Tuning an antibody against a Parcubacteria nucleotidyl transferase domain

A helical asparagine sits at the heart of this binding site, where the antibody's VH domain meets it with both backbone and side chains. It belongs to a polymerase nucleotidyl transferase domain-containing protein from the Parcubacteria group.

The target sequence: MSEKEKTSQIIKETLIKNGADFVALFGSFARGNEKAGSDVDILVNFKKPISLFDHAGIEIDLENKTGRKVDLVTEKSLSKYMRPFIMNELVTLYEGR

The starting antibody Fv: VH: QVQLQESGPGLVKPSETLSLTCTVSGFISKTEVFHWVRQAPGKGLEWLGVIDGEGVASYNTPFTSRLTISVDTSKNQFSLKLSSVTAADTAVYYCARPNNGPLEHWGQGTLVTVSS VL: EIVLTQSPDFQSVTPKEKVTITCRASQSVDDRLHWYQQKPDQSPKLLIKHANQLQSGIPSRFSGSGSGTDFTLTINSLEAEDAATYYCQQSNTIQQTFGQGTKLEIK

Structure prediction before any mutation:
Amino acid sequence: MSEKEKTSQIIKETLIKNGADFVALFGSFARGNEKAGSDVDILVNFKKPISLFDHAGIEIDLENKTGRKVDLVTEKSLSKYMRPFIMNELVTLYEGR
Amino acid sequence: QVQLQESGPGLVKPSETLSLTCTVSGFISKTEVFHWVRQAPGKGLEWLGVIDGEGVASYNTPFTSRLTISVDTSKNQFSLKLSSVTAADTAVYYCARPNNGPLEHWGQGTLVTVSS
Amino acid sequence: EIVLTQSPDFQSVTPKEKVTITCRASQSVDDRLHWYQQKPDQSPKLLIKHANQLQSGIPSRFSGSGSGTDFTLTINSLEAEDAATYYCQQSNTIQQTFGQGTKLEIK
């Protein structure tokens, strides 16, 4: 299993455990051209609202487990201008329904 | 497996509105996006616009005054309306779905002829 | 608007030869440049994504290279079924664009 596949599995499992019903990657990591030290950009939706404190805690947990900086973005926080662009590049890791 | 199929009238009169529907197999989620692309006979591909499952759309600049893209998630459909058509709008119209950026899945295309 | 200019517009080629098609962007598109093949009366088919990543199910004789503004599609040993029109496409902006196309014919 490649390092990218291992990282993706960690992200998926951690977010599901924290109540996510949707997990996807975007940005350079999703495209497979990430540089060393590049952020991992994650789009997530949680079944129940989470606090800003819980959001930050999940980001730190992911960073510790993956060894990479993580930008954890909720669907609710996407700007109207960026939404079609980001949705166009998603690599979906998990979609519960 | 994702499947896309365009449908609509094959002939539209000048100055009228061209209306097409793309039917998606399976469920349209809020995070999915769909594109319209057209190709005039013997010409290249021309991007028209994109819409997501929540109905947020973006259009190719020359078409912003004439083009509307919409989605109906209850019917697993998204639609295109192009007003005030001329012969220059005669083309094969494709709906397409991206995967990780590029348009990986395409419908078979439907020819629309604008003629009096 | 980002304009993509392909070269050549048309090329007549012999089987087994190496074919090179270029795409130049009017401004940087990073690696968000993709290549499609279209045969007559068919929908476009994705070949290469993100400049150099071969799409699943595409023969290894196809490859892509480049970044920024200058990109190349290469067919290392042309086969008869490769006669088609080839398009580059950028997705670096919300408004996406295609190149004008390159038609390959078999001699």

Every structure here is modelled, and every verdict rests on a prediction about the interface, with no affinity measured. Numbering is sequential along each chain. Antibody residues carry a VH or VL label, and unlabelled residues belong to the target.

The asparagine is Asn88, which starts out hydrogen bonded to VH His35 and VH Gly101. Nearby, Arg83 pairs with acidic residues in CDR-H2, while VL gathers around Arg31 and Phe85. Each variant is compared with the parent sequence, meaning the best design so far.

VH Lys30Ser, in CDR-H1, is predicted to improve binding. The backbone hydrogen bond to Arg83 survives, and serine adds a hydrogen bond to Glu75 that lysine does not make. A short hydroxyl side chain may be easier to hold against this carboxylate than a long, flexible one. The substitution joins the parent sequence.

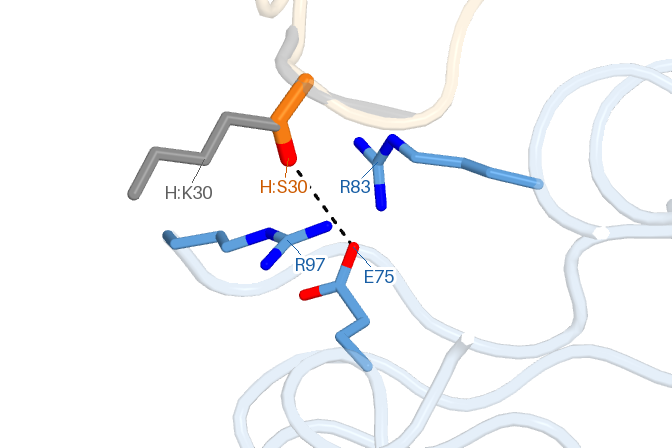
VH Lys30Ser beside Glu75, Arg83 and Arg97, with the old side chain gray, the new one orange and target residues blue. Here and below, any dashes link polar atoms that lie close in one sampled model; the text follows the consensus of the predictions, so the two can differ.

VH Gly101Leu, in CDR-H3, underperforms badly in silico. Leucine packs against Asn88 and Glu89 and keeps the backbone-to-backbone bond with Asn88, but glycine's other hydrogen bond to that residue disappears. Neighboring VH Pro98 also loses its packing on Asn88, suggesting that the added bulk displaces the loop.

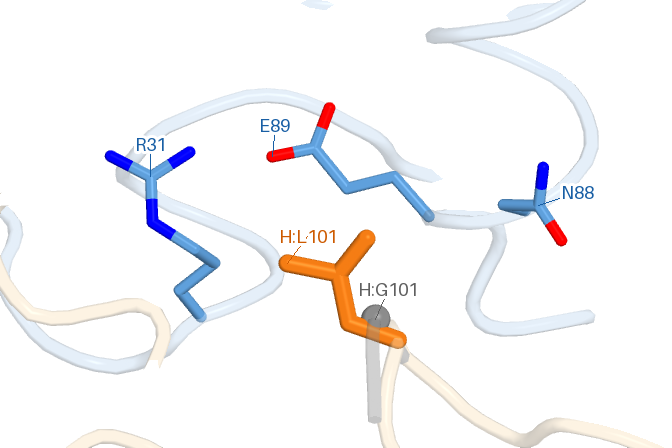
VH Gly101Leu with target Arg31, Asn88 and Glu89.

VH Glu54Asp/Gly101Glu is expected to hurt. In CDR-H2, the shorter acid preserves both the packing and the salt bridge with Arg83. VH Glu101 retains the backbone bonds to Asn88 but brings a negative charge close to Glu89. Repulsion is a plausible cause, although neither substitution is tested alone.

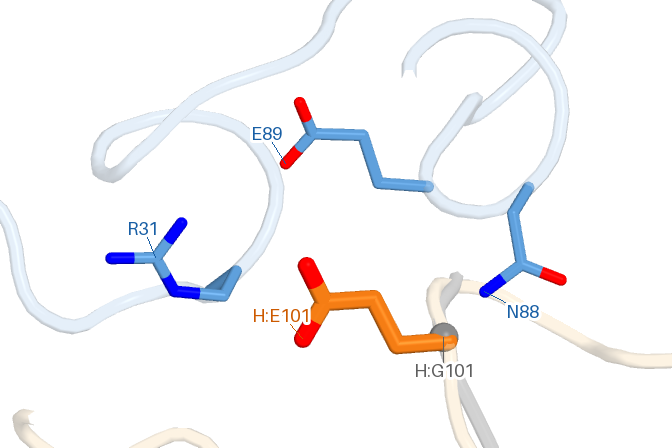
VH Gly101Glu near target Arg31, Asn88 and Glu89.

VH Pro98Asp/VL Ser91Pro is predicted to be strongly deleterious. In the parent sequence, the CDR-H3 proline rests against Asn88, and the CDR-L3 serine only grazes Phe85 and Asn88. The variant has no reliable bound model, so its contacts are unknown. Removing one proline and introducing another could reshape either loop.

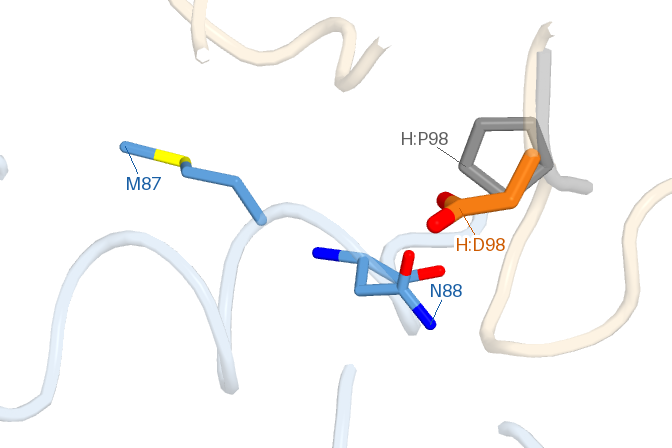
VH Pro98Asp laid onto the parent's pose, beside target Met87 and Asn88.

VH Ser29Thr/His35Phe, both in CDR-H1, is predicted to impair binding. VH residue 29 has little contact with the target in either form. Phenylalanine, however, lacks histidine's ring nitrogens and gives up the hydrogen bond to Asn88, leaving only a glancing contact. That seems the likelier cost of the pair.

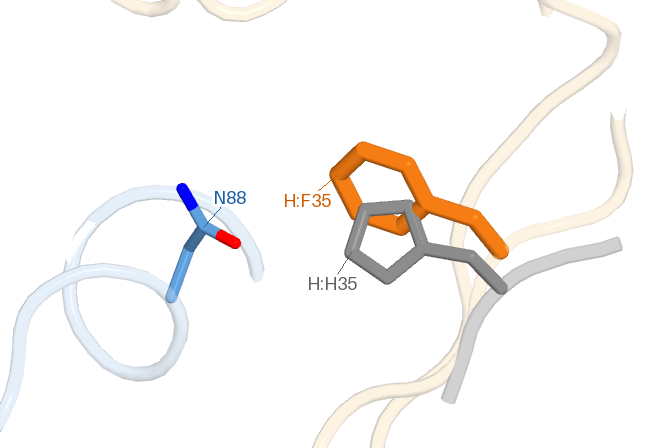
VH His35Phe next to target Asn88.

VH Asp52Tyr, in CDR-H2, is expected to hurt considerably. The ring packs against Pro84 and Met87, but aspartate's salt bridge to Arg83 is gone. VH Glu54 stops packing on Arg83 too, and VL Asp30 loses its salt bridge to Arg31. The new hydrophobic contact apparently cannot repay these losses.

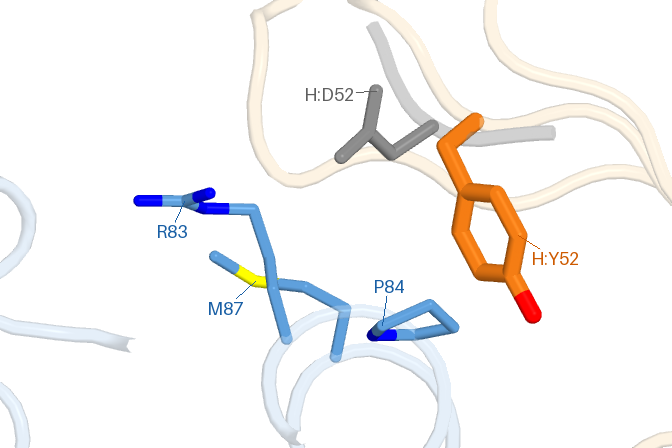
VH Asp52Tyr among target Arg83, Pro84 and Met87.

For VL Arg32Asn/Ser91Gly, the prediction is neutral, and the parent sequence stays. The CDR-L1 arginine forms a salt bridge with Glu89 and packs on Phe85, but also lies against the like-charged Arg31. Asparagine gives up the bridge and the Phe85 packing while hydrogen bonding to Arg31, so gains and losses may cancel. VL residue 91 remains marginal to the interface.

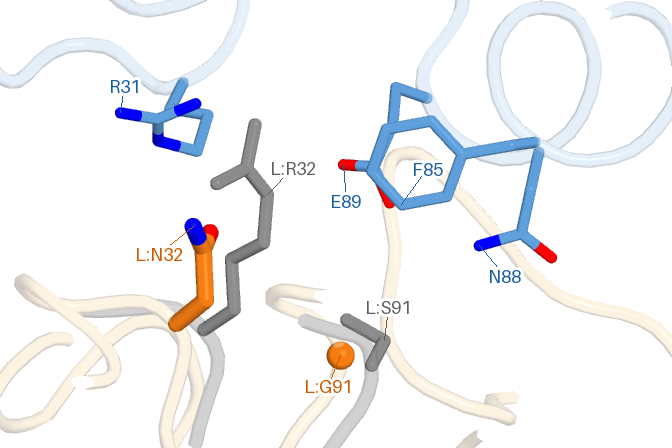
VL Arg32Asn/Ser91Gly with target Arg31, Phe85, Asn88 and Glu89.

VH Ser30Phe/Gly101Asp underperforms in silico. Phenylalanine keeps the backbone bond to Arg83 but forfeits serine's bond to Glu75. Aspartate gains a hydrogen bond to Asn88, yet, like glutamate before it, places an acid beside Glu89. Either substitution could be responsible.

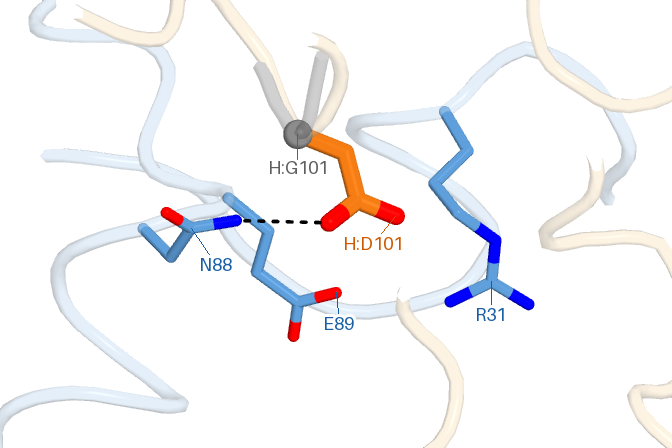
VH Gly101Asp alongside target Arg31, Asn88 and Glu89.

VH Asp52Trp/VL Asp31Tyr is predicted to impair binding severely. The parent's VH aspartate pairs with Arg83, while its CDR-L1 aspartate pairs with Arg31 and hydrogen bonds to Asn33. The variant cannot be placed on the target with confidence, perhaps because bulky neutral rings replace a charged anchor in each chain.

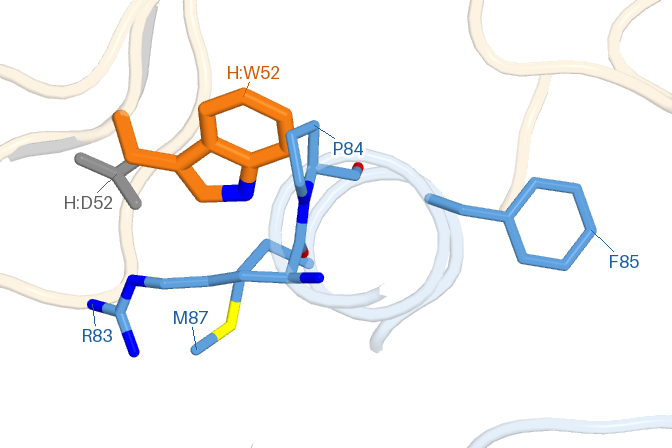
VH Asp52Trp superimposed on the parent's pose, with target Arg83, Pro84, Phe85 and Met87.

The predicted effect of VH Pro98Val/VL Asn92Asp is deleterious. Valine still packs against Asn88, and the CDR-L3 residue merely brushes Phe85 before and after. Elsewhere, VH Val56 trades contact with Lys80 for Arg83. These small shifts do not readily explain the decline.

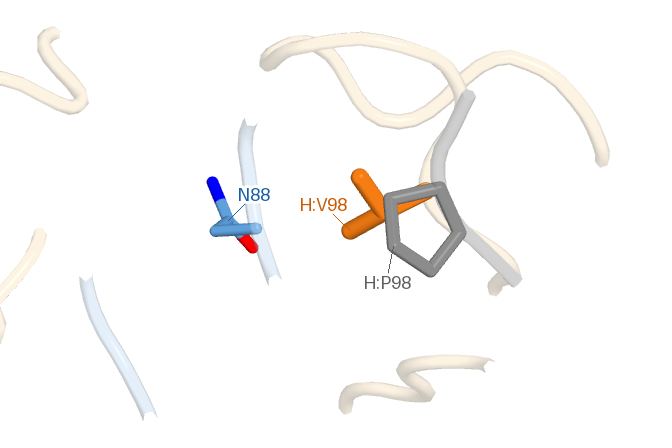
VH Pro98Val beside target Asn88.

VH Val50Trp/Asn100Glu underperforms by a wide margin in silico. In the parent sequence, the CDR-H2 valine hardly reaches Pro84, while the CDR-H3 asparagine bonds to the backbone of Ala30 and Glu89 and packs on Val91. No trustworthy complex emerges for the variant. Tryptophan may crowd the interface, and a charged glutamate side chain cannot donate hydrogen bonds as asparagine does.

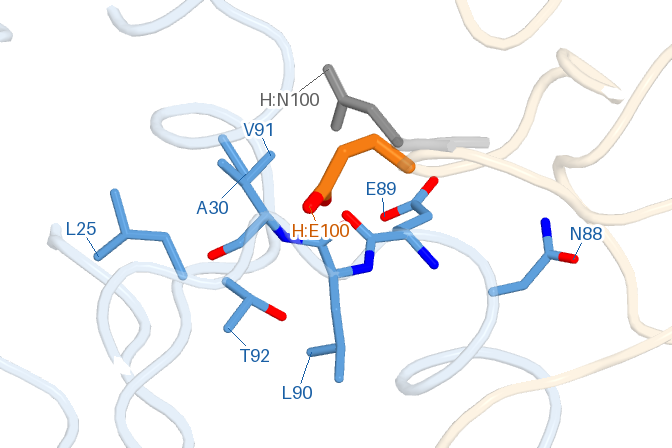
VH Asn100Glu laid onto the parent's pose, amid target residues including Ala30, Glu89 and Val91.

VH Asn100Arg is predicted to be neutral and is not carried forward. Arginine maintains the Val91 packing, loses the bonds to Ala30 and Glu89, and approaches the positive Lys4. Those hydrogen bonds therefore appear dispensable, at least when the packing remains.

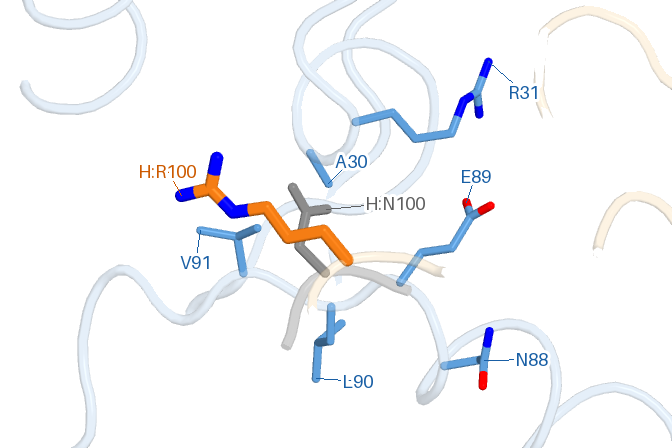
VH Asn100Arg with surrounding target residues, including Ala30, Glu89 and Val91.

VH Glu54Leu/VL Arg32Val outperforms the parent sequence in silico, and both substitutions are kept. Leucine still packs against Arg83, without glutamate's salt bridge. Valine still packs against Arg31, shedding the like-charge contact along with the Glu89 salt bridge and Phe85 packing. Nonpolar contact with the target arginines and relief of repulsion may outweigh the lost bridges, but the credit cannot be divided between the substitutions.

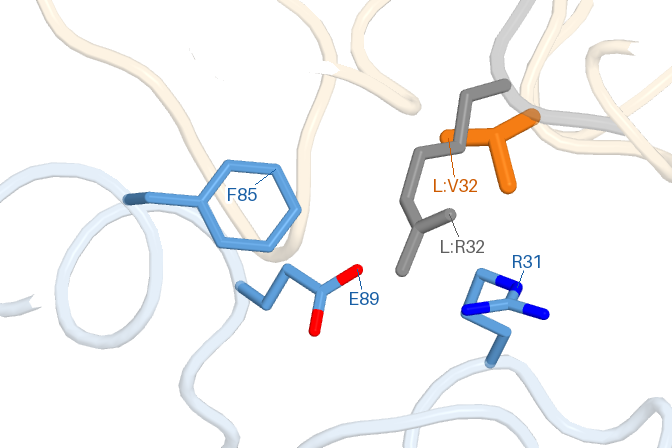
VL Arg32Val near target Arg31, Phe85 and Glu89.

VH Pro98Ala is expected to hurt greatly. Proline packs on Asn88, whereas the alanine variant yields no dependable binding arrangement. As a lone substitution, it shows that the prediction is sensitive to this proline, whose ring may both supply contact and hold CDR-H3 in shape.

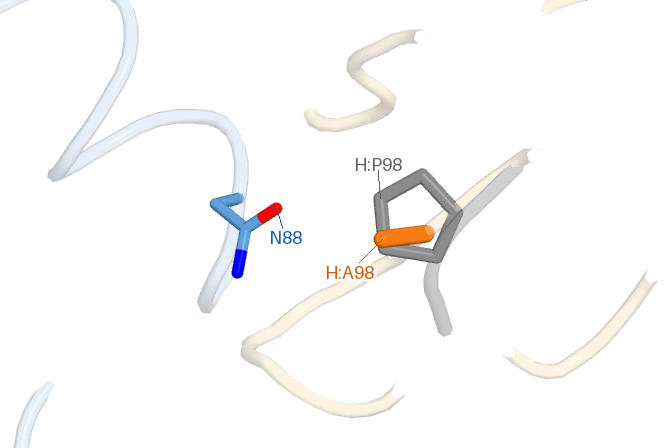
VH Pro98Ala superimposed on the parent's pose, next to target Asn88.

VH Val56Leu, in CDR-H2, leaves predicted binding essentially unchanged. Leucine keeps valine's contacts with Lys80 and Pro84 and reaches Arg83, while VH Asp52 shifts its packing from Arg83 to Pro84. Contact seems mostly redistributed, and the parent sequence keeps valine.

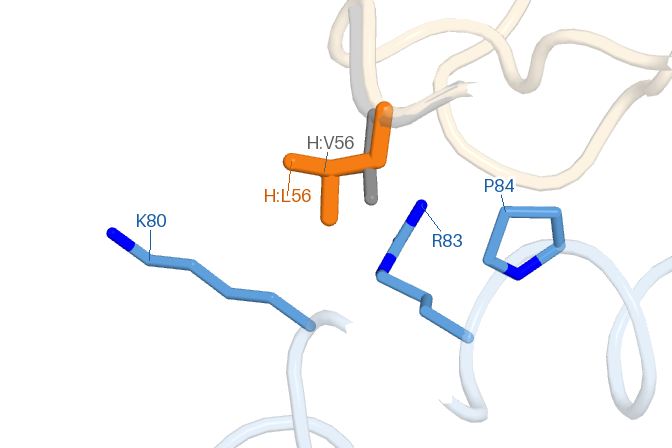
VH Val56Leu with target Lys80, Arg83 and Pro84.

VL Ile94Trp, in CDR-L3, is predicted to be deleterious. Isoleucine lies against both Tyr81 and Phe85, but tryptophan retains only Phe85. A compact, branched side chain probably fits these aromatics better than a broad, flat ring.

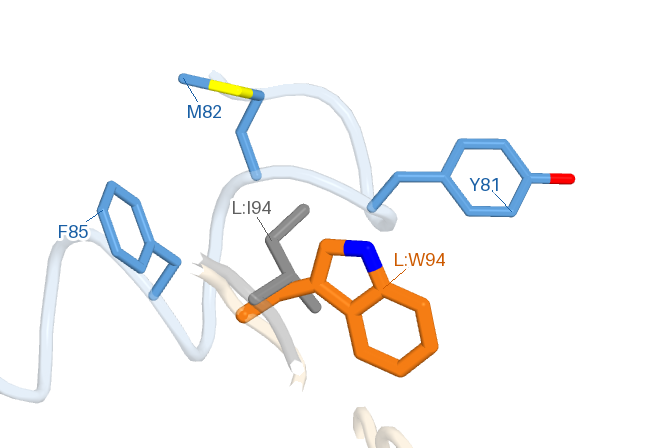
VL Ile94Trp beside target Tyr81, Met82 and Phe85.

The best design overall is VH Lys30Ser/VH Glu54Leu/VL Arg32Val. It far outperforms the starting antibody in silico, and its interface is modelled with confidence.

Its sequence: VH: QVQLQESGPGLVKPSETLSLTCTVSGFISSTEVFHWVRQAPGKGLEWLGVIDGLGVASYNTPFTSRLTISVDTSKNQFSLKLSSVTAADTAVYYCARPNNGPLEHWGQGTLVTVSS VL: EIVLTQSPDFQSVTPKEKVTITCRASQSVDDVLHWYQQKPDQSPKLLIKHANQLQSGIPSRFSGSGSGTDFTLTINSLEAEDAATYYCQQSNTIQQTFGQGTKLEIK

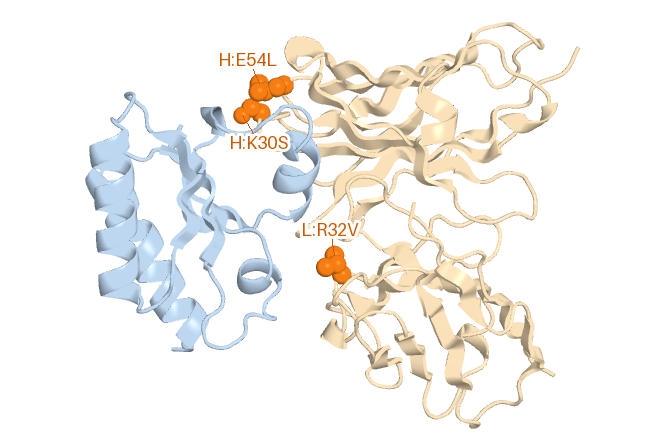
The whole final complex, with the target pale blue, the antibody pale orange and side chains that differ from the start as orange spheres.

The predictions favor a binder that fits closely around Asn88, with a hydrogen bond from VH His35, packing from VH Pro98 and backbone bonds from VH Gly101. Every variant altering these residues underperforms, though only the proline and glycine are tested alone. The target's arginines each favor an acidic partner with a nonpolar neighbor: VH Asp52 and VH Leu54 for Arg83 and, on less direct evidence, VL Asp31 and VL Val32 for Arg31.

Around these anchors, the models favor modest side chains, such as VL Ile94 against Tyr81 and Phe85. Serine is preferred to lysine at VH 30, although its Glu75 bond is absent from the final model. There is some latitude at VH 56, which accepts leucine, and VH 100, which accepts arginine. The changes to avoid, by these predictions, are replacing VH Pro98, adding bulk or negative charge at VH 101 beside Glu89, and putting large aromatics at VH 52 or VL 94.